# Side-chain replacements in a nanobody against a ribonuclease P protein

The target is the protein component of ribonuclease P from the Parcubacteria group, possibly just one domain of it. The binder is a 126-residue nanobody.

Target sequence: MLAKKYRLPVHKIFKIRGRTSGNNYFSVKITGNTLGFNRFGAVIGAKVSKKAVVRNKLRRLIFNTVRQNYKNMESPSGLDVLIIMKPAAVNLSEQEIKNLIIGALQRYVQ

Starting design: EVQLVESGGGLVQPGGSLRLSCAASGRTLSSGVIAWFRQAPGQEREFVAGIHLLEKKTLYADSVRGRFTNSRDNSKNTLYLQMNSLRAEDTAVYYCAADFFGPSDRMSDESQYLYWGQGTLVTVSS

Co-folded model of the target and the binder:
Amino acid sequence: MLAKKYRLPVHKIFKIRGRTSGNNYFSVKITGNTLGFNRFGAVIGAKVSKKAVVRNKLRRLIFNTVRQNYKNMESPSGLDVLIIMKPAAVNLSEQEIKNLIIGALQRYVQ
Amino acid sequence: EVQLVESGGGLVQPGGSLRLSCAASGRTLSSGVIAWFRQAPGQEREFVAGIHLLEKKTLYADSVRGRFTNSRDNSKNTLYLQMNSLRAEDTAVYYCAADFFGPSDRMSDESQYLYWGQGTLVTVSS
């Protein structure tokens, strides 16, 4: 599980206005911070699943994928990164979700 | 480390066929976009063909539609470009490119691609 230090606080999630990119399954919003380390948020809305247990499981999957595939959390570049799951992603396997998150990290976070 | 390696280029007469391969290592070709671009001498690099792997959407440049076909072999982690009815204007270095997140509506935009192969030369000449 990704350490709490590296997770976006809830109040920041609604304030991110950085660059947005995405595909049919995920949107990614990115903005700079002044902290010297990267932070990650994950949003899974009710349209993806009405069940909070499922949404929490998906959030944990995203954060675990980030932890496992991004070792240099202490970075001079300092980015706040918000990953937003879209409803079409409900049909993806767990491995397909992991692969897309890894791809997003490779593309947007160094 | 992600690497893309192209092969299958060569000399062929007009009307002939070639099959190019792009072998990927370091990542499975299971998500994102993967595409072929080409560059003729003195020309800008141009999009040839691409596929968004999860959305299963394909796009071909107008100049190759009906003659070129993408396919893949998941067991070999390889993308193929079957090139039929080759013409002199198809002469170029062909590059494989990938991005494992990229949106399907920007497949022809070379700036979307993070990983590039070294290229393989195709010469179509009498």

Residues are numbered sequentially along each chain, without an antibody numbering scheme. All structures and binding changes here come from computational modelling, and none is measured.

The starting design sits against a target helix spanning E96 to Y108 and the neighbouring strands and loop from G22 to V28. In CDR1, binder R27 and S30 hydrogen bond to the helix, and S31 rests on target L100. In CDR2, L54 and E55 meet the target loop around Y25. In CDR3, F101 lies between helix and strands, while D99, Q112 and L114 gather around target R107.

## 1. F101S/Y115S

This pair of CDR3 replacements is predicted to be severely damaging. Binder F101 originally packs among target G22, N23, F26, V28, L100, G103, A104, R107 and Y108, while binder Y115 only grazes target Q106. With both serines, the model finds no reliable placement for the nanobody. Emptying the largely nonpolar F101 pocket is the likelier cause, though the edits are not separated here.

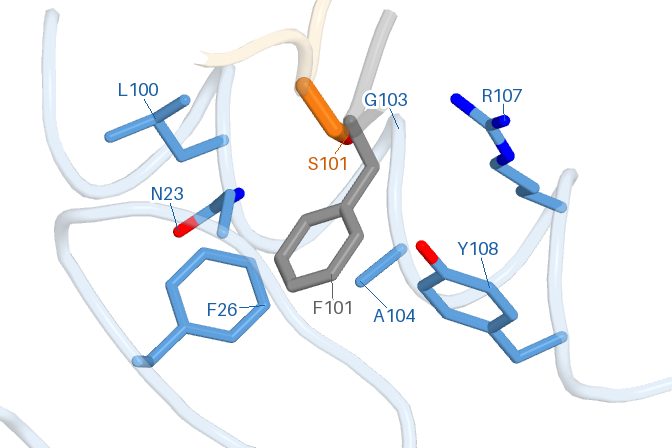
F101S near target N23, F26, L100, G103, A104, R107 and Y108, with the old side chain gray, the new one orange and target residues blue. Throughout, dashed lines are the polar contacts of just the one model drawn; the description keeps to bonds found in a majority of the models.

## 2. Q112E/Y115F

With Q112E/Y115F in CDR3, the modelled interface improves. Binder E112 keeps the backbone hydrogen bond to target R107 and turns the side-chain hydrogen bond into a salt bridge. Binder F115, lacking the tyrosine hydroxyl, now packs against target Q106. Either change could outweigh the loss of binder E55's hydrogen bond to the target N24 backbone. Both are carried forward in the best design so far.

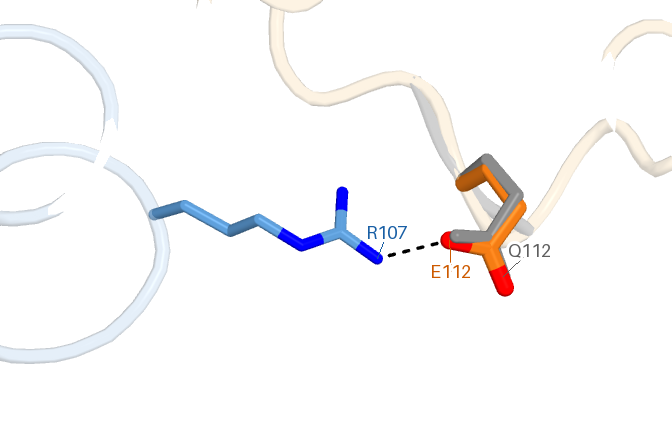
Q112E beside target R107.

## 3. R27N/F115A

The R27N/F115A variant is far inferior by the score. In the best design so far, binder R27 in CDR1 hydrogen bonds to target Q106 and the N99 backbone and lies against I102, while binder F115 also leans on Q106. The shorter side chains probably cannot reach this stretch of helix, and the docking becomes uncertain. The blame cannot be divided between them.

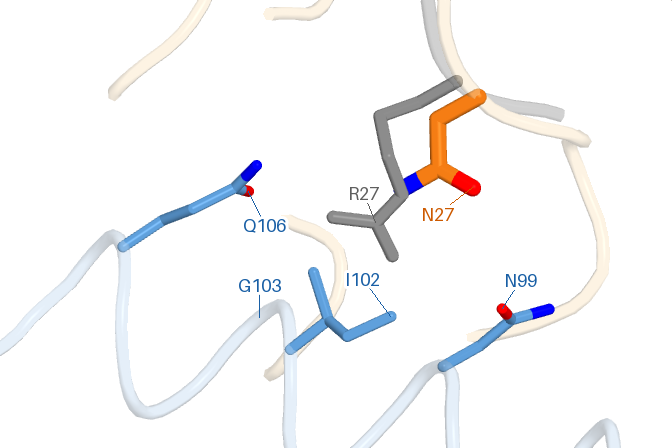
R27N with target N99, I102, G103 and Q106.

## 4. F101Q

Replacing binder F101 with glutamine makes the modelled interface deteriorate sharply, leaving no dependable binding geometry. A flexible, polar amide is presumably a poor substitute for a flat ring among target F26, V28 and A104. This time the loss traces to position 101 alone.

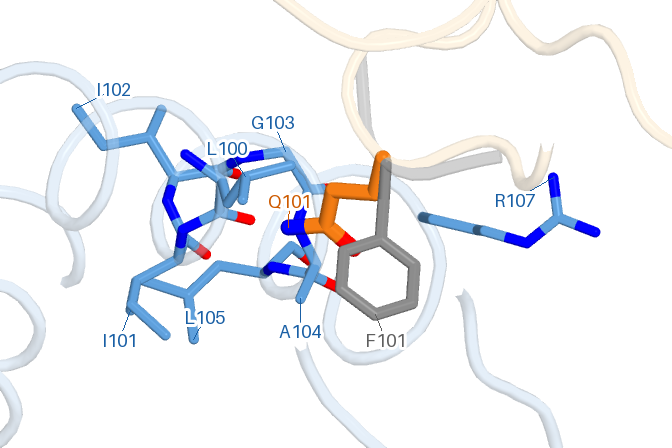
F101Q laid onto the earlier design's pose, with target L100 through L105 and R107.

## 5. F100N

F100N, in CDR3, is predicted to be highly damaging. Binder F100 only brushes target N99, L100, G103 and Q106, and the asparagine gains a hydrogen bond to Q106. However, binder R27 loses its bonds to target N99 and Q106, and binder F115 comes off Q106. The ring may brace these neighbours, a role that one new hydrogen bond would not replace.

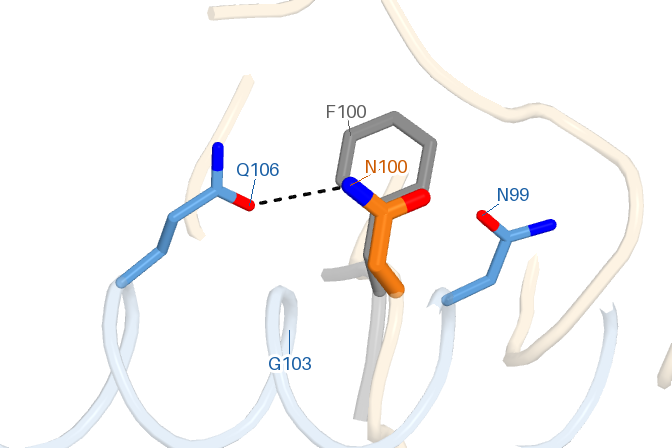
F100N near target N99, G103 and Q106.

## 6. R27K

By the score, R27K is markedly inferior. Lysine keeps the positive charge but merely skims target N99, I102 and Q106, without the arginine's hydrogen bonds or packing. Binder F115 also loses its hold on Q106. Charge alone seems insufficient: the site appears to need arginine's reach and its broad guanidinium group, which can donate hydrogen bonds in several directions.

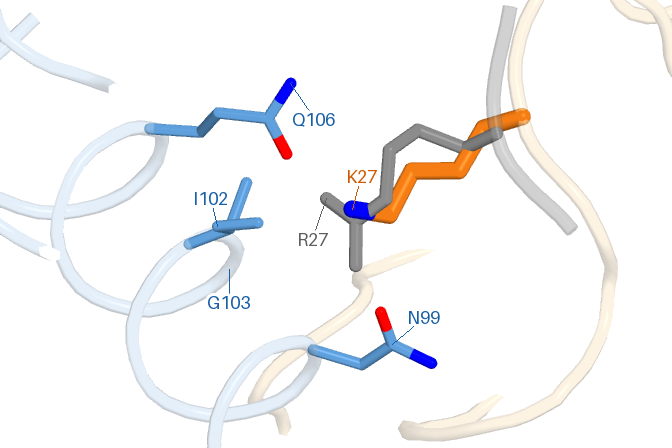
R27K alongside target N99, I102, G103 and Q106.

## 7. S31N/D99E

The modelled interface deteriorates greatly with S31N/D99E. Beforehand, binder S31 in CDR1 touches target L100, and binder D99 in CDR3 packs and forms a salt bridge with target R107. The variant has no trustworthy pose. Asparagine may be too polar beside the leucine, or the longer glutamate may misplace its charge; this pair cannot tell us which.

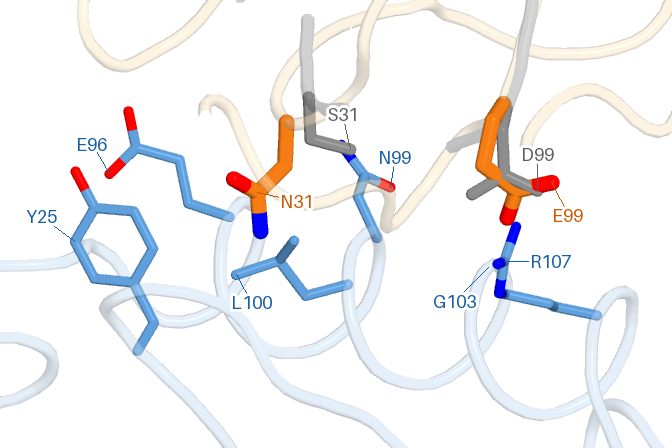
S31N and D99E laid onto the earlier design's pose, with target Y25, E96, N99, L100, G103 and R107.

## 8. P103F

A phenylalanine in place of binder P103 is predicted to be very damaging. The proline makes only glancing contact with target G22 and N23, yet the variant cannot be docked with confidence. Direct contacts explain little here. Proline may hold CDR3 in the shape that presents F101, or the larger ring may not fit.

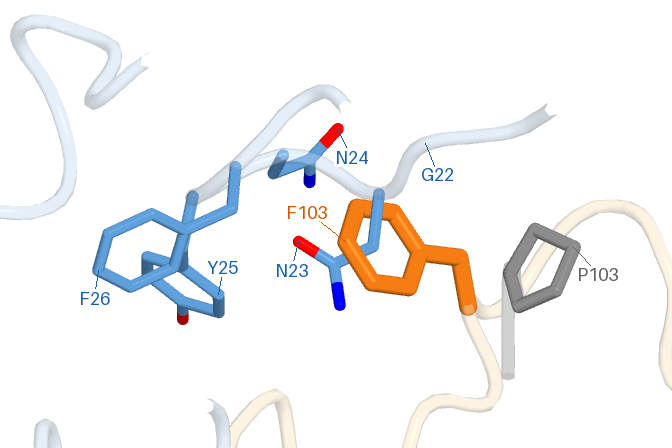
P103F laid onto the earlier design's pose, near target G22, N23, N24, Y25 and F26.

## 9. L54V

L54V, in CDR2, proves far inferior by the score. Binder L54 nestles against target Y25, E96 and L100, whereas the valine variant settles into no clear position. Valine is still hydrophobic, but it is shorter and branches closer to the backbone, so it probably fails to fill this patch.

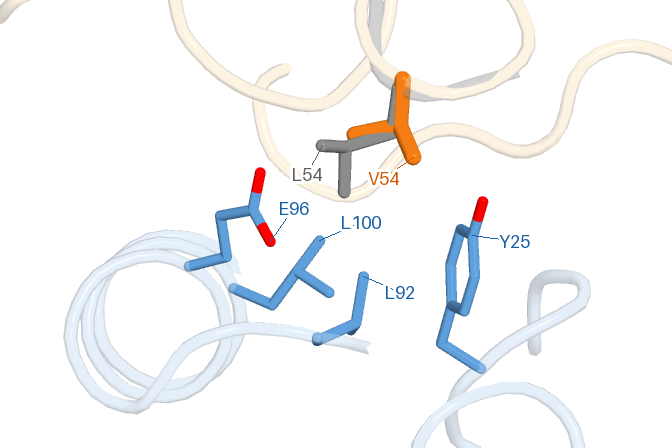
L54V laid onto the earlier design's pose, among target Y25, L92, E96 and L100.

## 10. F101Y

Adding a hydroxyl through F101Y makes the modelled interface deteriorate substantially. The tyrosine stays in the pocket, keeps the backbone bond to target N23 and adds hydrogen bonds to the backbone of target S21 and F26. It also loses packing against target L100 and R107. Accommodating the hydroxyl may shift the ring and bury a polar group at a cost the new bonds do not repay.

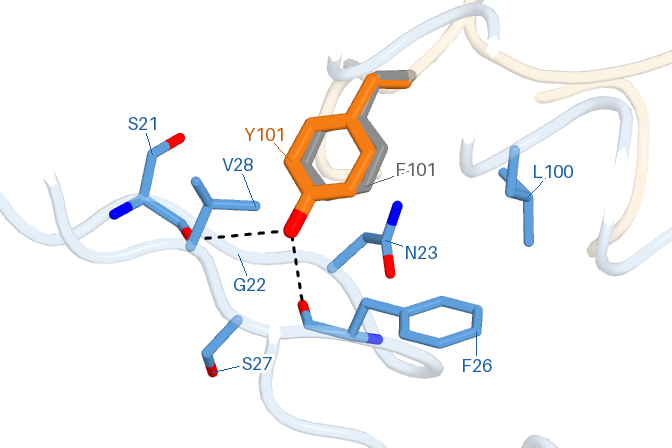
F101Y with target S21, G22, N23, F26, S27, V28 and L100.

## 11. G102F

G102F is predicted to be severely damaging. Binder G102, between F101 and P103 in CDR3, has only marginal contact with target N23. With phenylalanine there, the model cannot place the binder convincingly. The ring may crowd the interface, or the loop may need a backbone conformation that glycine adopts most easily.

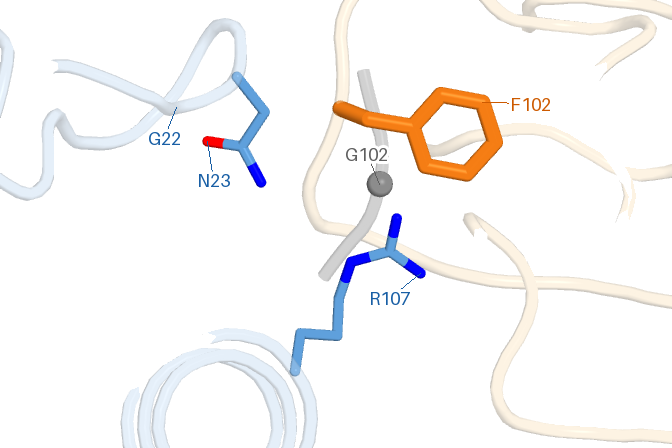
G102F near target G22, N23 and R107.

## 12. G102S

The G102S variant is also much inferior by the score. The glycine's faint contact with target N23 again gives way to an unresolved pose. Since even a small side chain does this, the position probably depends on glycine's backbone freedom or has almost no spare room.

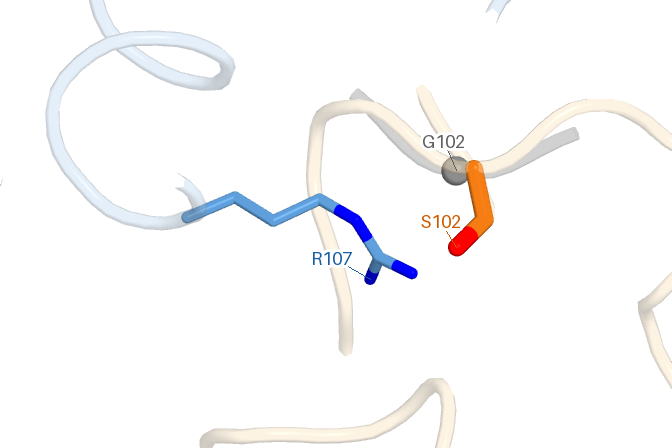
G102S laid onto the earlier design's pose, with target R107.

## 13. L114I

L114I is predicted to be tolerated, with essentially no change. At this CDR3 position, leucine and isoleucine both rest against target Q106, suggesting that the contact is insensitive to where the side chain branches. The best design so far keeps L114.

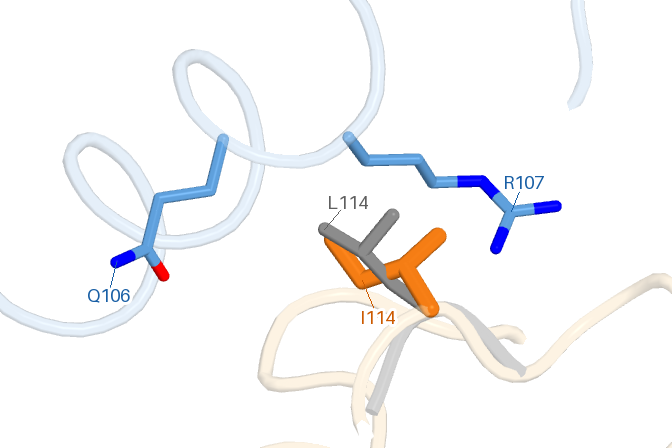
L114I beside target Q106 and R107.

## 14. E55G

With E55G in CDR2, the modelled interface deteriorates, though less drastically than with the other damaging replacements. Binder E55 hydrogen bonds to target N24 and packs against N24 and Y25. Glycine retains only a passing contact with Y25. The glutamate seems to help secure this loop through both its carboxylate and its carbon chain.

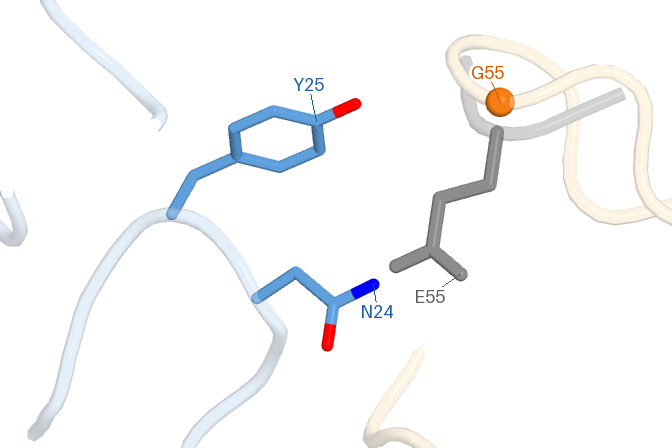
E55G next to target N24 and Y25.

## 15. D99L

Exchanging binder D99 for leucine is predicted to be strongly damaging. Aspartate lies against target R107 and pairs with its charge, which leucine cannot do, and no credible complex emerges. Together with the earlier variant containing D99E, this is consistent with a need for a short acidic side chain, although only the leucine is tested alone.

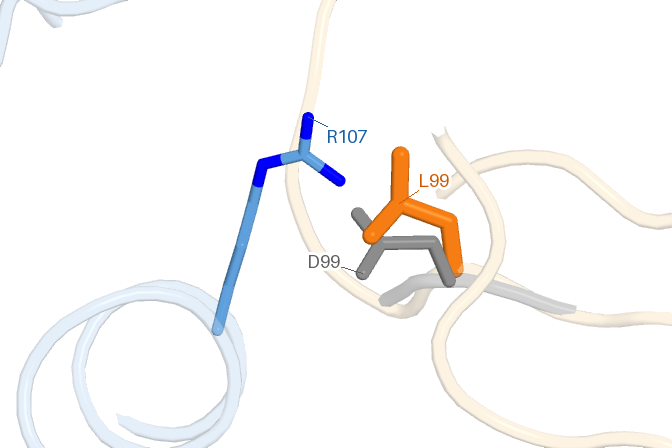
D99L laid onto the earlier design's pose, beside target R107.

## 16. S31V

S31V is superior by the score. Where binder S31 packs only against target L100, valine also reaches target E96 and N99. Its compact, nonpolar side chain plausibly covers the leucine and the carbon portions of the neighbouring residues more fully than serine does. V31 joins E112 and F115 in the best design so far.

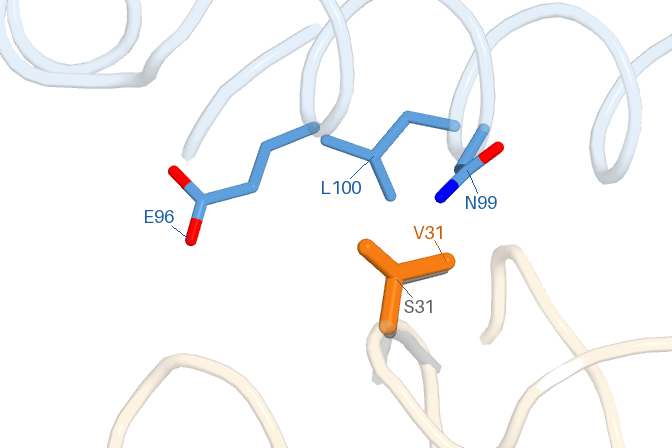
S31V against target E96, N99 and L100.

## 17. H52R

The CDR2 replacement H52R is predicted to be advantageous. Binder H52 scarcely meets target Y25, and the arginine makes no persistent contact with the target. The gains appear elsewhere: binder E55 now hydrogen bonds to target Y25, and binder P103 packs against target R107. The effect is probably indirect, perhaps through the positioning of CDR2 and CDR3, but the contacts do not establish how. R52 is carried forward.

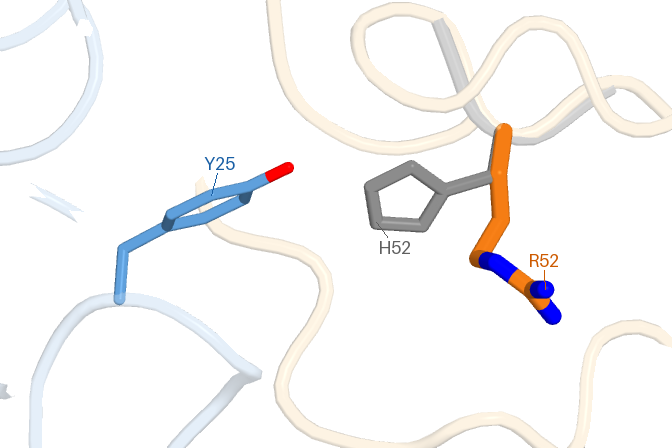
H52R near target Y25.

## The final design

The best design overall carries S31V/H52R/Q112E/Y115F. It is far superior to the starting design by the score, and its interface is predicted with confidence.

Final sequence: EVQLVESGGGLVQPGGSLRLSCAASGRTLSVGVIAWFRQAPGQEREFVAGIRLLEKKTLYADSVRGRFTNSRDNSKNTLYLQMNSLRAEDTAVYYCAADFFGPSDRMSDESEYLFWGQGTLVTVSS

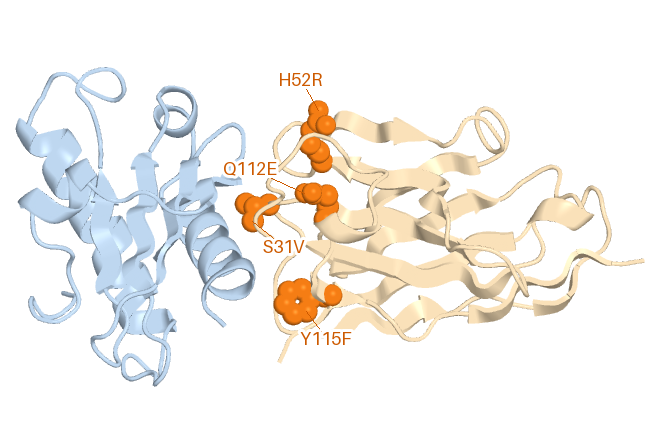
The whole final complex, with the target pale blue, the binder pale orange and side chains that differ from the start as orange spheres.

## What this target wants from a binder

The predictions favor phenylalanine at binder position 101, filling the pocket between the target's helix and strands, over either glutamine or tyrosine. They also favor keeping the adjacent F100, G102 and P103, which may shape the loop and support its neighbours.

Along the target helix, the preferred arrangement is arginine at binder position 27, bonded to target N99 and Q106, and a compact nonpolar valine at 31, covering target L100. Target R107 is paired with acidic binder residues D99 and E112. Target Q106 is covered by binder F115 and by leucine or isoleucine at 114. The predicted benefit of E112 and F115 is established only for the pair.

In CDR2, the model prefers the reach of leucine at 54, glutamate at 55 to engage target N24 and Y25, and arginine at 52, apparently in a supporting role.

The predictions argue against polar groups in the F101 pocket, side chains at binder position 102, and removing the charge at binder position 99. They also caution against assuming that a similar residue will do, as R27K and L54V show, or that extra hydrogen bonds will compensate for disturbed packing.